# Minibinder design against a Rap1a immunity protein

The target is a Rap1a immunity protein domain-containing protein from Chromatiaceae.

Target sequence: MSVLRLPAMSLTAFFAAAVYALPASALQESNFNYETTEDLYQVCSVDPKEESSLPAVYACRAFIEATVQYHDAISDRKSMKRLICYPKGATIEGARTLFLDWARKNAANAQRMQEMPVVGLVRALAEKHPCK

Starting binder sequence: SEEFDELIEDALDTIDRLMKGKISVSTAMEVLKELMDILDNADENGLTPLERVHLALVIMEFNKEIFKAMVREKKRKKKGGRGQ

Computed backbone of the complex, before any changes:
């Protein structure tokens, strides 16, 4: 016959560890030198609803416009293969959204994010809108 | 075109005036919005592909200088300087 009184209940209520949100990267002047795909990602990632973000919003759209126009201009050259086949109704804002989605998925890929920004942008657009 | 060349010259002059502090960020933003509208409506404005690339590159430089100016204004506001 064992007589045990073990009422030792220690209620230690620890909250689950807080999920730490990574601090948002602040936009820097060097991002506007467009040296890497990461730079373009930072410029394009701003909240377009913030008035203070309008310079970056416009810069992102202009970068995409220049890339698309250049790609189209060279795609008819003899040895150049067209890489991006845009769907009907494609827009610059649509291209921005595609690039952001691609860059988010590739954010940990240092090799890709350190490439020239036009390379990253073309990768993103060609992945979504390949030519047959 | 001659009209396009004048647009570009005016944009570059506006950038220069912004860098020298001769115009406000707000004034520069109004010019930038005009340039963006022209690019967004490039077909209606009769821009050639080369002109669209040229305008886009100028807009990118313009936005770089506006961002730099906005940073300077933010620093002045933190120190009690004049803000926009």
């Amino acid at each position: 016959m064992s007589v045990l009184r073990l009422p030792a209940m220690s209620l230690t209520a620890f909250f689950a560890a807080a999920v730490y949100a990574l601090p948002a990267s602040a936009l820097q002047e060097s991002n506007f030198n467009y040296e890497t795909t990461e730079d373009l990602y930072q410029v394009c990632s701003v909240d377009p609803k913030e008035e203070s973000s309008l310079p970056a919003v416009y810069a992102c759209r202009a970068f995409i416009e220049a890339t698309v126009q250049y790609h189209d201009a060279i795609s008819d050259r003899k040895s150049m293969k067209r890489l991006i086949c845009y769907p009907k109704g494609a827009t610059i804002e649509g291209a921005r959204t595609l690039f952001l989605d691609w860059a988010r998925k590739n954010a940990a890929n240092a090799q890709r994010m350190q490439e020239m920004p036009v390379v990253g942008l073309v990768r993103a657009l060609a992945e979504k809108h390949p030519c047959k | 075109s001659e009209e396009f060349d004048e647009l570009i010259e005016d944009a570059l002059d506006t950038i220069d005036r912004l860098m020298k502090g001769k115009i406000s960020v707000s004034t520069a933003m109004e010019v930038l919005k005009e340039l963006m509208d022209i690019l967004d409506n490039a077909d209606e404005n009769g821009l050639t592909p080369l002109e669209r690339v040229h305008l886009a590159l100028v807009i990118m430089e313009f936005n770089k200088e506006i961002f730099k100016a906005m940073v300077r204004e933010k620093k002045r506001k933190k120190k009690g300087g004049r803000g926009q």

All structures here are computed, and every gain or loss in binding is a prediction that no experiment has checked.

Variant 1. I59V, F67L and K68L, all in the binder's helix 3, together rank far worse than the starting design. Originally I59 rests on target A62, F67 lies against target L27, E29 and F32, and K68 meets target E29. The variant has no reliably modelled position on the target. Smaller side chains at 59 and 67 and the loss of a positive charge beside a glutamate could each contribute.

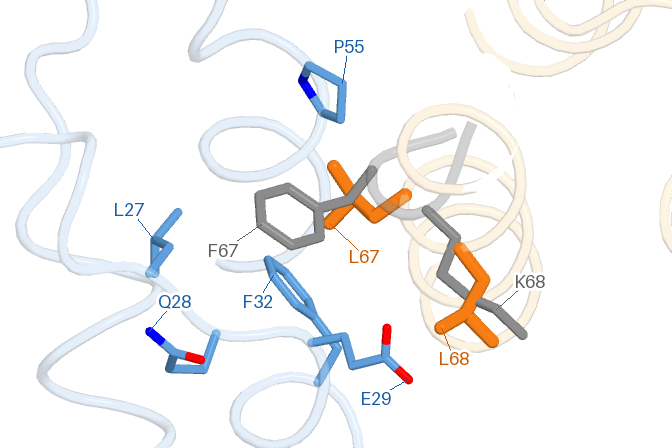
F67L and K68L near target L27, Q28, E29, F32 and P55, with old side chains in gray, new ones in orange and target residues in blue. Each close-up shows one of several predicted models, with close polar atoms joined by dashes; the description keeps to bonds found in a majority of the models.

Variant 2. V53I, in helix 3, ranks about the same as the starting design, which remains the current lead. Valine only grazes target A66, Q69 and Y70, whereas the longer isoleucine settles against Q69 and Y70. The extra methyl group fits, but brings no evident benefit alone.

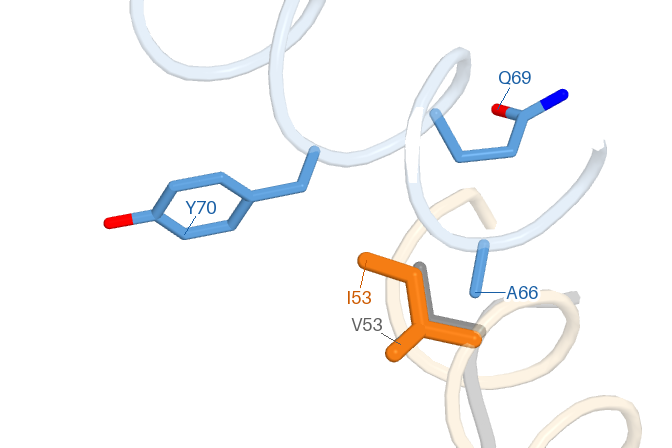
V53I beside target A66, Q69 and Y70.

Variant 3. With T48S in the loop before helix 3 and R52H in the helix itself, the design ranks better and becomes the current lead. R52 simply leans on target Q69, while histidine keeps that contact and hydrogen-bonds to target E65 and Q69. Neither threonine nor serine at 48 touches the target consistently. The new hydrogen bonds are a plausible source of the gain, though the changes are not tested separately.

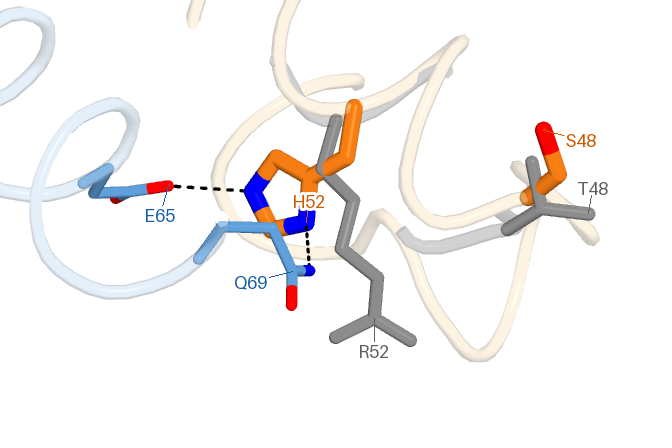
R52H and T48S, with target E65 and Q69.

Variant 4. L39G in helix 2 and I59W in helix 3 give a far worse ranking than the current lead. L39 covers target A62 and E65, and glycine makes no lasting contact in its place. Tryptophan at 59 keeps the contact with A62 and extends to E65, but binder H52 loses its hydrogen bond to target Q69. The large ring may be a poor substitute for two aliphatic side chains, and glycine may also loosen the helix.

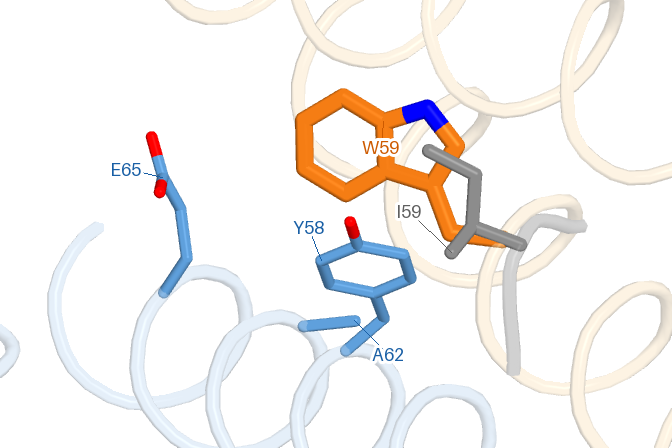
I59W among target Y58, A62 and E65.

Variant 5. The combination of M36A, L39I and M60L ranks far worse. In helix 2, alanine at 36 still touches target Y58, while isoleucine at 39 keeps target E65 but lets go of A62. In helix 3, leucine at 60 retains methionine's partners, target Y34, A62 and F63, and adds A59. So little is lost that the contacts hardly explain the size of the drop, although alanine would cover less of the tyrosine ring.

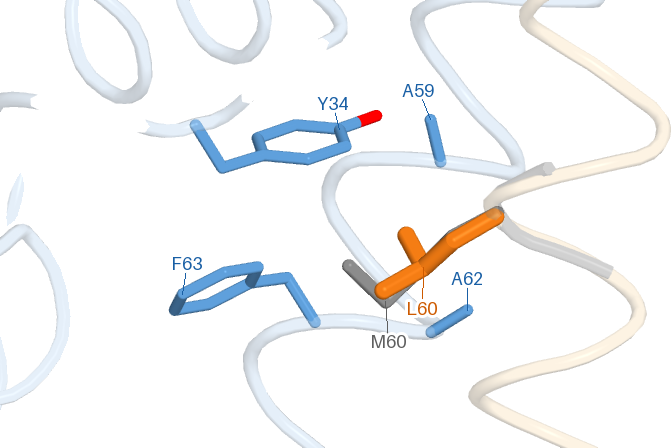
M60L with target Y34, A59, A62 and F63.

Variant 6. Pairing K33L in helix 2 with A56M in helix 3 produces a design that ranks far worse. In the current lead, K33 lies along target Y58 and the binder's A56 sits against target A62 and A66. The prediction finds no dependable placement for the variant. Alanine facing alanines suggests closely spaced helices with little room for methionine, but removing the lysine may matter too.

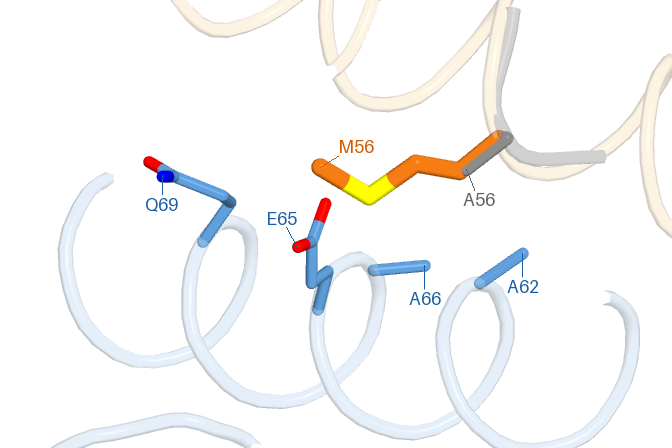
A56M near target A62, E65, A66 and Q69.

Variant 7. L39I, M60F and K68R together also rank far worse than the current lead. The original residues contact target A62 and E65 (from L39), Y34, A62 and F63 (from M60) and E29 (from K68). How the variant sits on the target is too uncertain to assign new contacts. Arginine preserves the charge at 68, so the altered shapes at 39 and 60 are the likelier suspects.

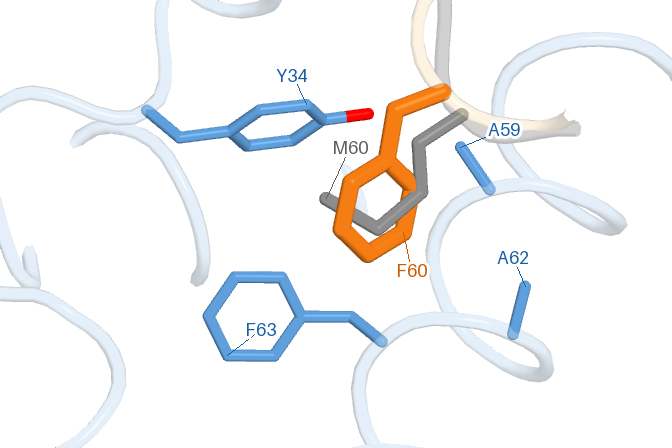
M60F near target Y34, A59, A62 and F63.

Variant 8. N63G, in helix 3, ranks better and is carried forward as the current lead. Asparagine presses against target P55 and A59, whereas glycine only brushes target F32 and P55. Binder M29 also gains a contact with P55. A polar amide is costly to bury against nonpolar residues, so removing it may be worth more than the contacts it makes.

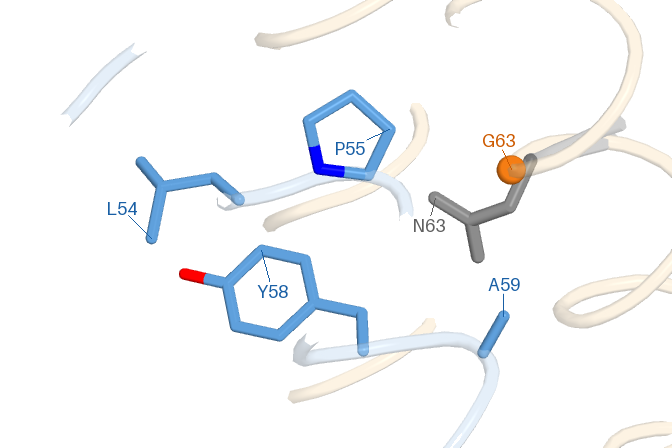
N63G facing target L54, P55, Y58 and A59.

Variant 9. Changing the same position again, G63F ranks far worse. Phenylalanine reaches target P55, Y58 and A59, much more than glycine does, but binder L32 loses target Y58 and binder A56 loses target A62. The ring probably acts as a wedge, making its own contacts at the expense of those on both binder helices.

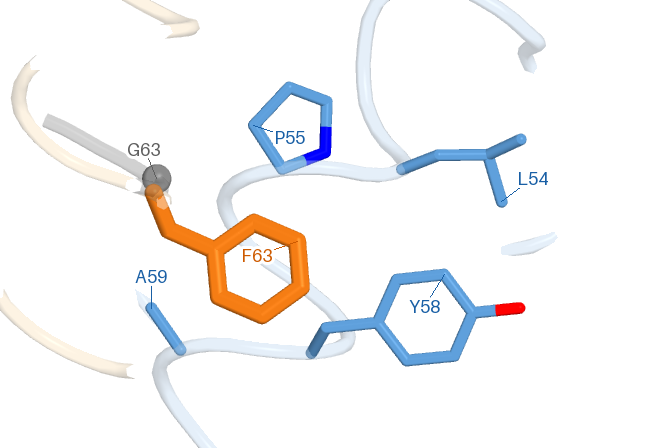
G63F facing target L54, P55, Y58 and A59.

Variant 10. A design carrying P49V, M60F and K64T, all in helix 3, ranks far worse. Valine at 49 stays marginal, skimming target Q69 and A73. Phenylalanine at 60 keeps target Y34 and F63 but exchanges A62 for A59. K64 lies on target F32 and hydrogen-bonds to N33; threonine keeps F32 but bonds to Y34 instead. Binder L39 and A56 also lose target A62, while A56 picks up target E65 and binder L57 picks up target A66. The disrupted fit around A62 may account for the drop.

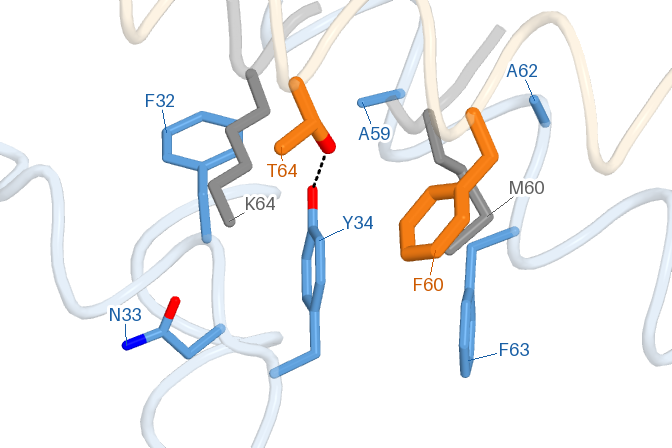
M60F and K64T with target F32, N33, Y34, A59, A62 and F63.

Variant 11. L39M, P49L and A56P leave the design ranking worse than the current lead. Methionine at 39 keeps target A62 and E65, leucine at 49 reaches target A73, and proline at 56 adds E65 to alanine's contacts with A62 and A66. However, binder H52 loses its hydrogen bond to E65 and binder V53 parts from target Q69. Proline inside a helix cannot donate a backbone hydrogen bond, and may distort this stretch of helix 3.

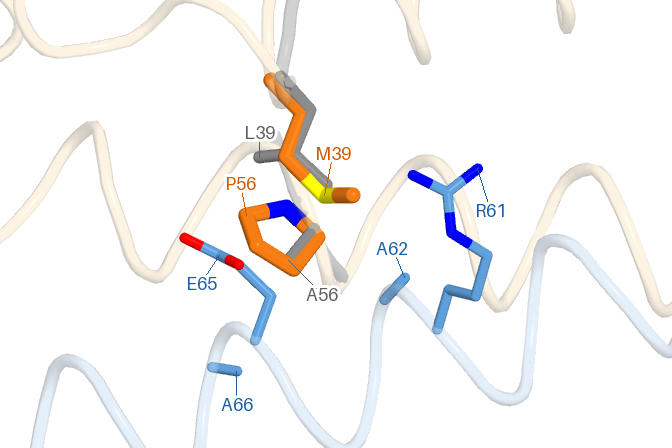
A56P and L39M beside target R61, A62, E65 and A66.

Variant 12. The ranking is far worse with M29W in helix 2 and F67V in helix 3. Tryptophan adds target Y58 to methionine's contacts with L54 and P55. F67 spans target L27, Q28, E29 and F32, but valine keeps only F32 and turns to target P55 and A56. The binder shifts on the target, and its own A56 loses target A66. This suggests that the ring at 67 helps hold the binder in place, although the bulk added at 29 could also move it.

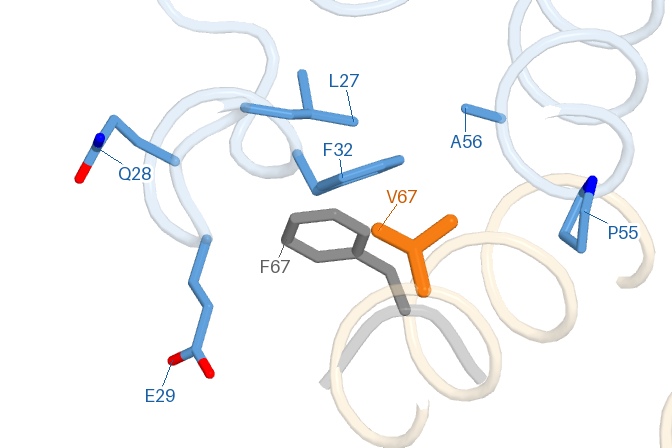
F67V with target L27, Q28, E29, F32, P55 and A56.

Variant 13. G63V ranks level with the current lead, so glycine stays. Valine fits against target F32, P55 and A59, where glycine makes little contact. Binder P49 gains target Q69 and binder V53 gains target A66, while binder M70 loses P55. Position 63 thus has room for a small nonpolar group, which suggests that asparagine's drawback is its polarity and phenylalanine's is its size.

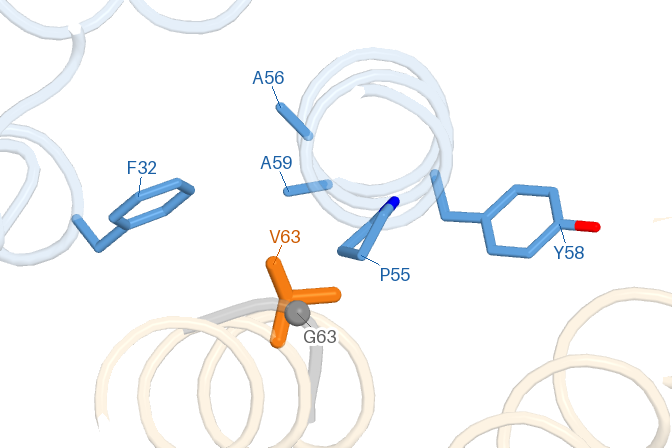
G63V among target F32, P55, A56, Y58 and A59.

Variant 14. P49N, at the start of helix 3, makes no real difference to the ranking and is not kept. Proline just grazes target Q69, and asparagine is similarly loose against Q69 and A73, as suits a position on the rim. A salt bridge appears between binder K33 and target E51, without an overall gain.

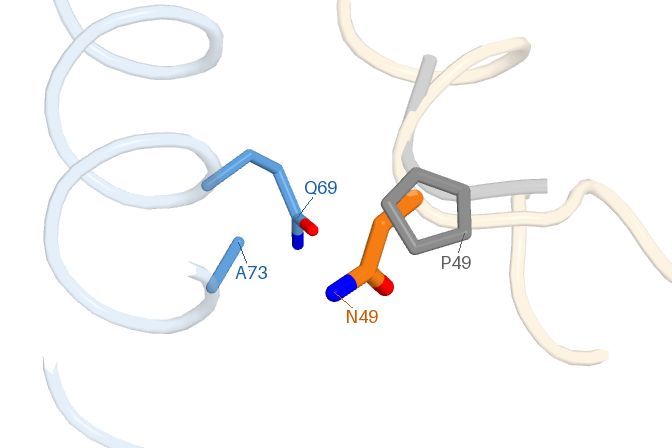
P49N near target Q69 and A73.

Variant 15. Combining L32F in helix 2 with P49K and K64R gives a design that ranks worse. Phenylalanine at binder position 32 adds target P55 to leucine's contact with Y58. Lysine at 49 only skims target Q69 and D72, and arginine at 64 keeps both the contact with target F32 and the hydrogen bond to N33. Binder K33 pairs with target E51, while binder M70 loses target S52. Crowding near P55 is possible, but the contacts give no clear cause.

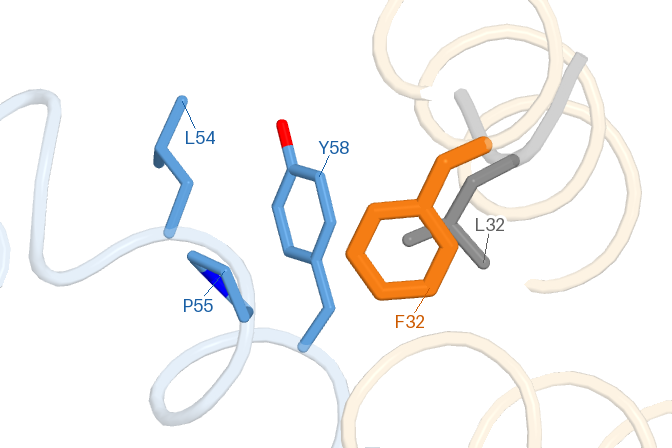
L32F beside target L54, P55 and Y58.

Variant 16. P49L with K68H ranks worse than the current lead. Leucine at 49 makes firmer contact than proline, resting on target Q69 and A73, but binder V53 loses Q69. Histidine at 68 still touches target E29. Leucine may merely displace a neighbor, and the mostly neutral histidine should complement a glutamate less well than lysine does.

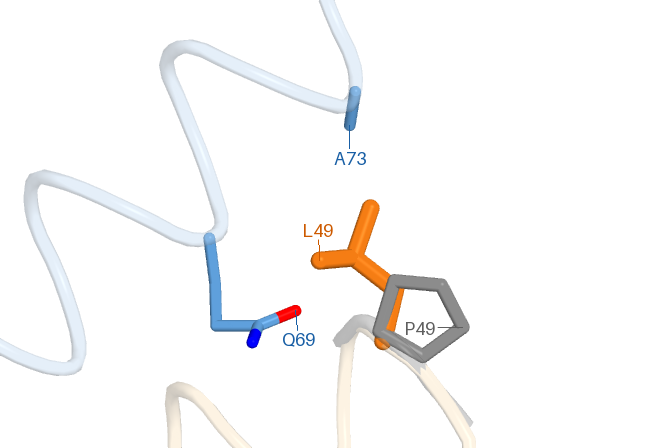
P49L against target Q69 and A73.

Variant 17. H52R, V53I and A56S, all in helix 3, rank better and together form the new current lead. The restored arginine lies against target Q69 without histidine's hydrogen bonds, so those are evidently dispensable here. Isoleucine adds target Y70 to valine's contact with Q69, and serine is small enough to keep alanine's place against target A62 and A66. Binder L39 loses A62, but binder K33 forms a salt bridge with target E51, and binder D40 no longer sits close to the like charge of target E65. Better charge matching may help, although no single change can take the credit. V53I alone has no clear effect in variant 2.

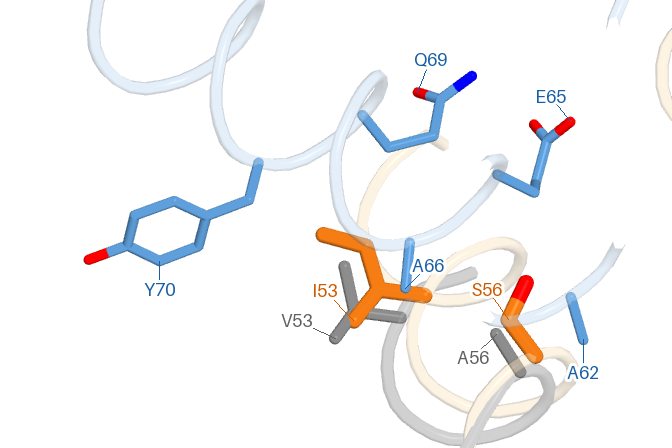
A56S and V53I with target A62, E65, A66, Q69 and Y70.

Variant 18. Replacing two methionines, through M36L and M60I, makes the design rank worse. M36 reaches target Y58 and R61, while leucine reaches only Y58. Isoleucine at 60 keeps target Y34, A62 and F63. Binder M29 gains Y58, but the salt bridge from binder K33 to target E51 disappears. Flexible, unbranched methionine may follow these surfaces better than branched side chains can.

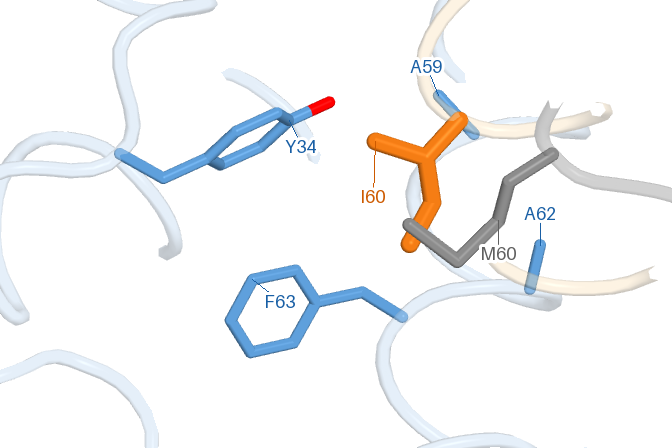
M60I with target Y34, A59, A62 and F63.

The best design overall is variant 17, which ranks far better than the start and has a confidently predicted interface. It carries T48S, V53I, A56S and N63G, with position 52 back to arginine.

Final binder sequence: SEEFDELIEDALDTIDRLMKGKISVSTAMEVLKELMDILDNADENGLSPLERIHLSLVIMEFGKEIFKAMVREKKRKKKGGRGQ

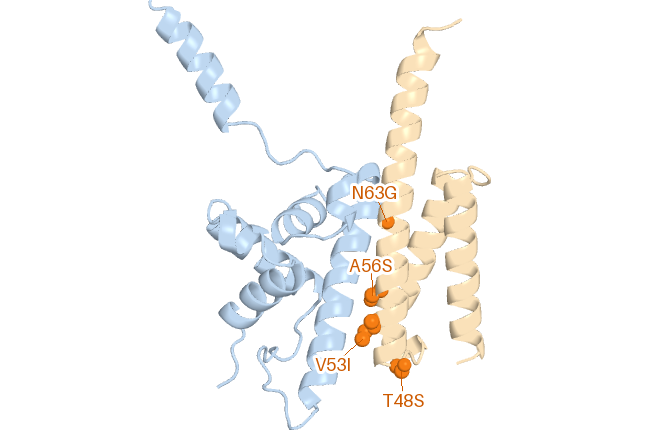
The whole final complex, with the target in pale blue, the binder in pale orange and the side chains that differ from the start as orange spheres.

The predictions favor a binder that lays two helices closely against the target's helical surface from L54 to Y70, mainly through nonpolar side chains. On helix 2, M29, L32 and M36 cover target L54, P55 and Y58, and L39 meets target E65. On helix 3, I59 and M60 surround target A62, with M60 also reaching Y34 and F63. I66 and M70 rest on target P55, and the ring of F67 spans target L27 to F32. Every variant that replaces M36, L39, I59, M60 or F67 ranks worse, though always with other changes present, so keeping them is the cautious reading.

Where the helices come closest, small residues are favored: glycine or valine at binder position 63, and alanine or serine at 56. Around the edge, the modelled interface uses charged and polar groups, with binder K33 paired to target E51, D40 paired to R61, K64 hydrogen-bonded to N33 and K68 beside E29. Arginine or histidine at 52 and valine or isoleucine at 53 suit the surface around target Q69, and position 49 accepts asparagine as well as proline.

The clearest things to avoid, by these predictions, are a large ring or a buried amide at 63. Methionine or proline at 56, tryptophan at 59, a branched or aromatic residue at 60 and a smaller residue at 67 are also suspect. A side chain that touches more of this target is not necessarily favored, especially when its neighbors lose their own contacts.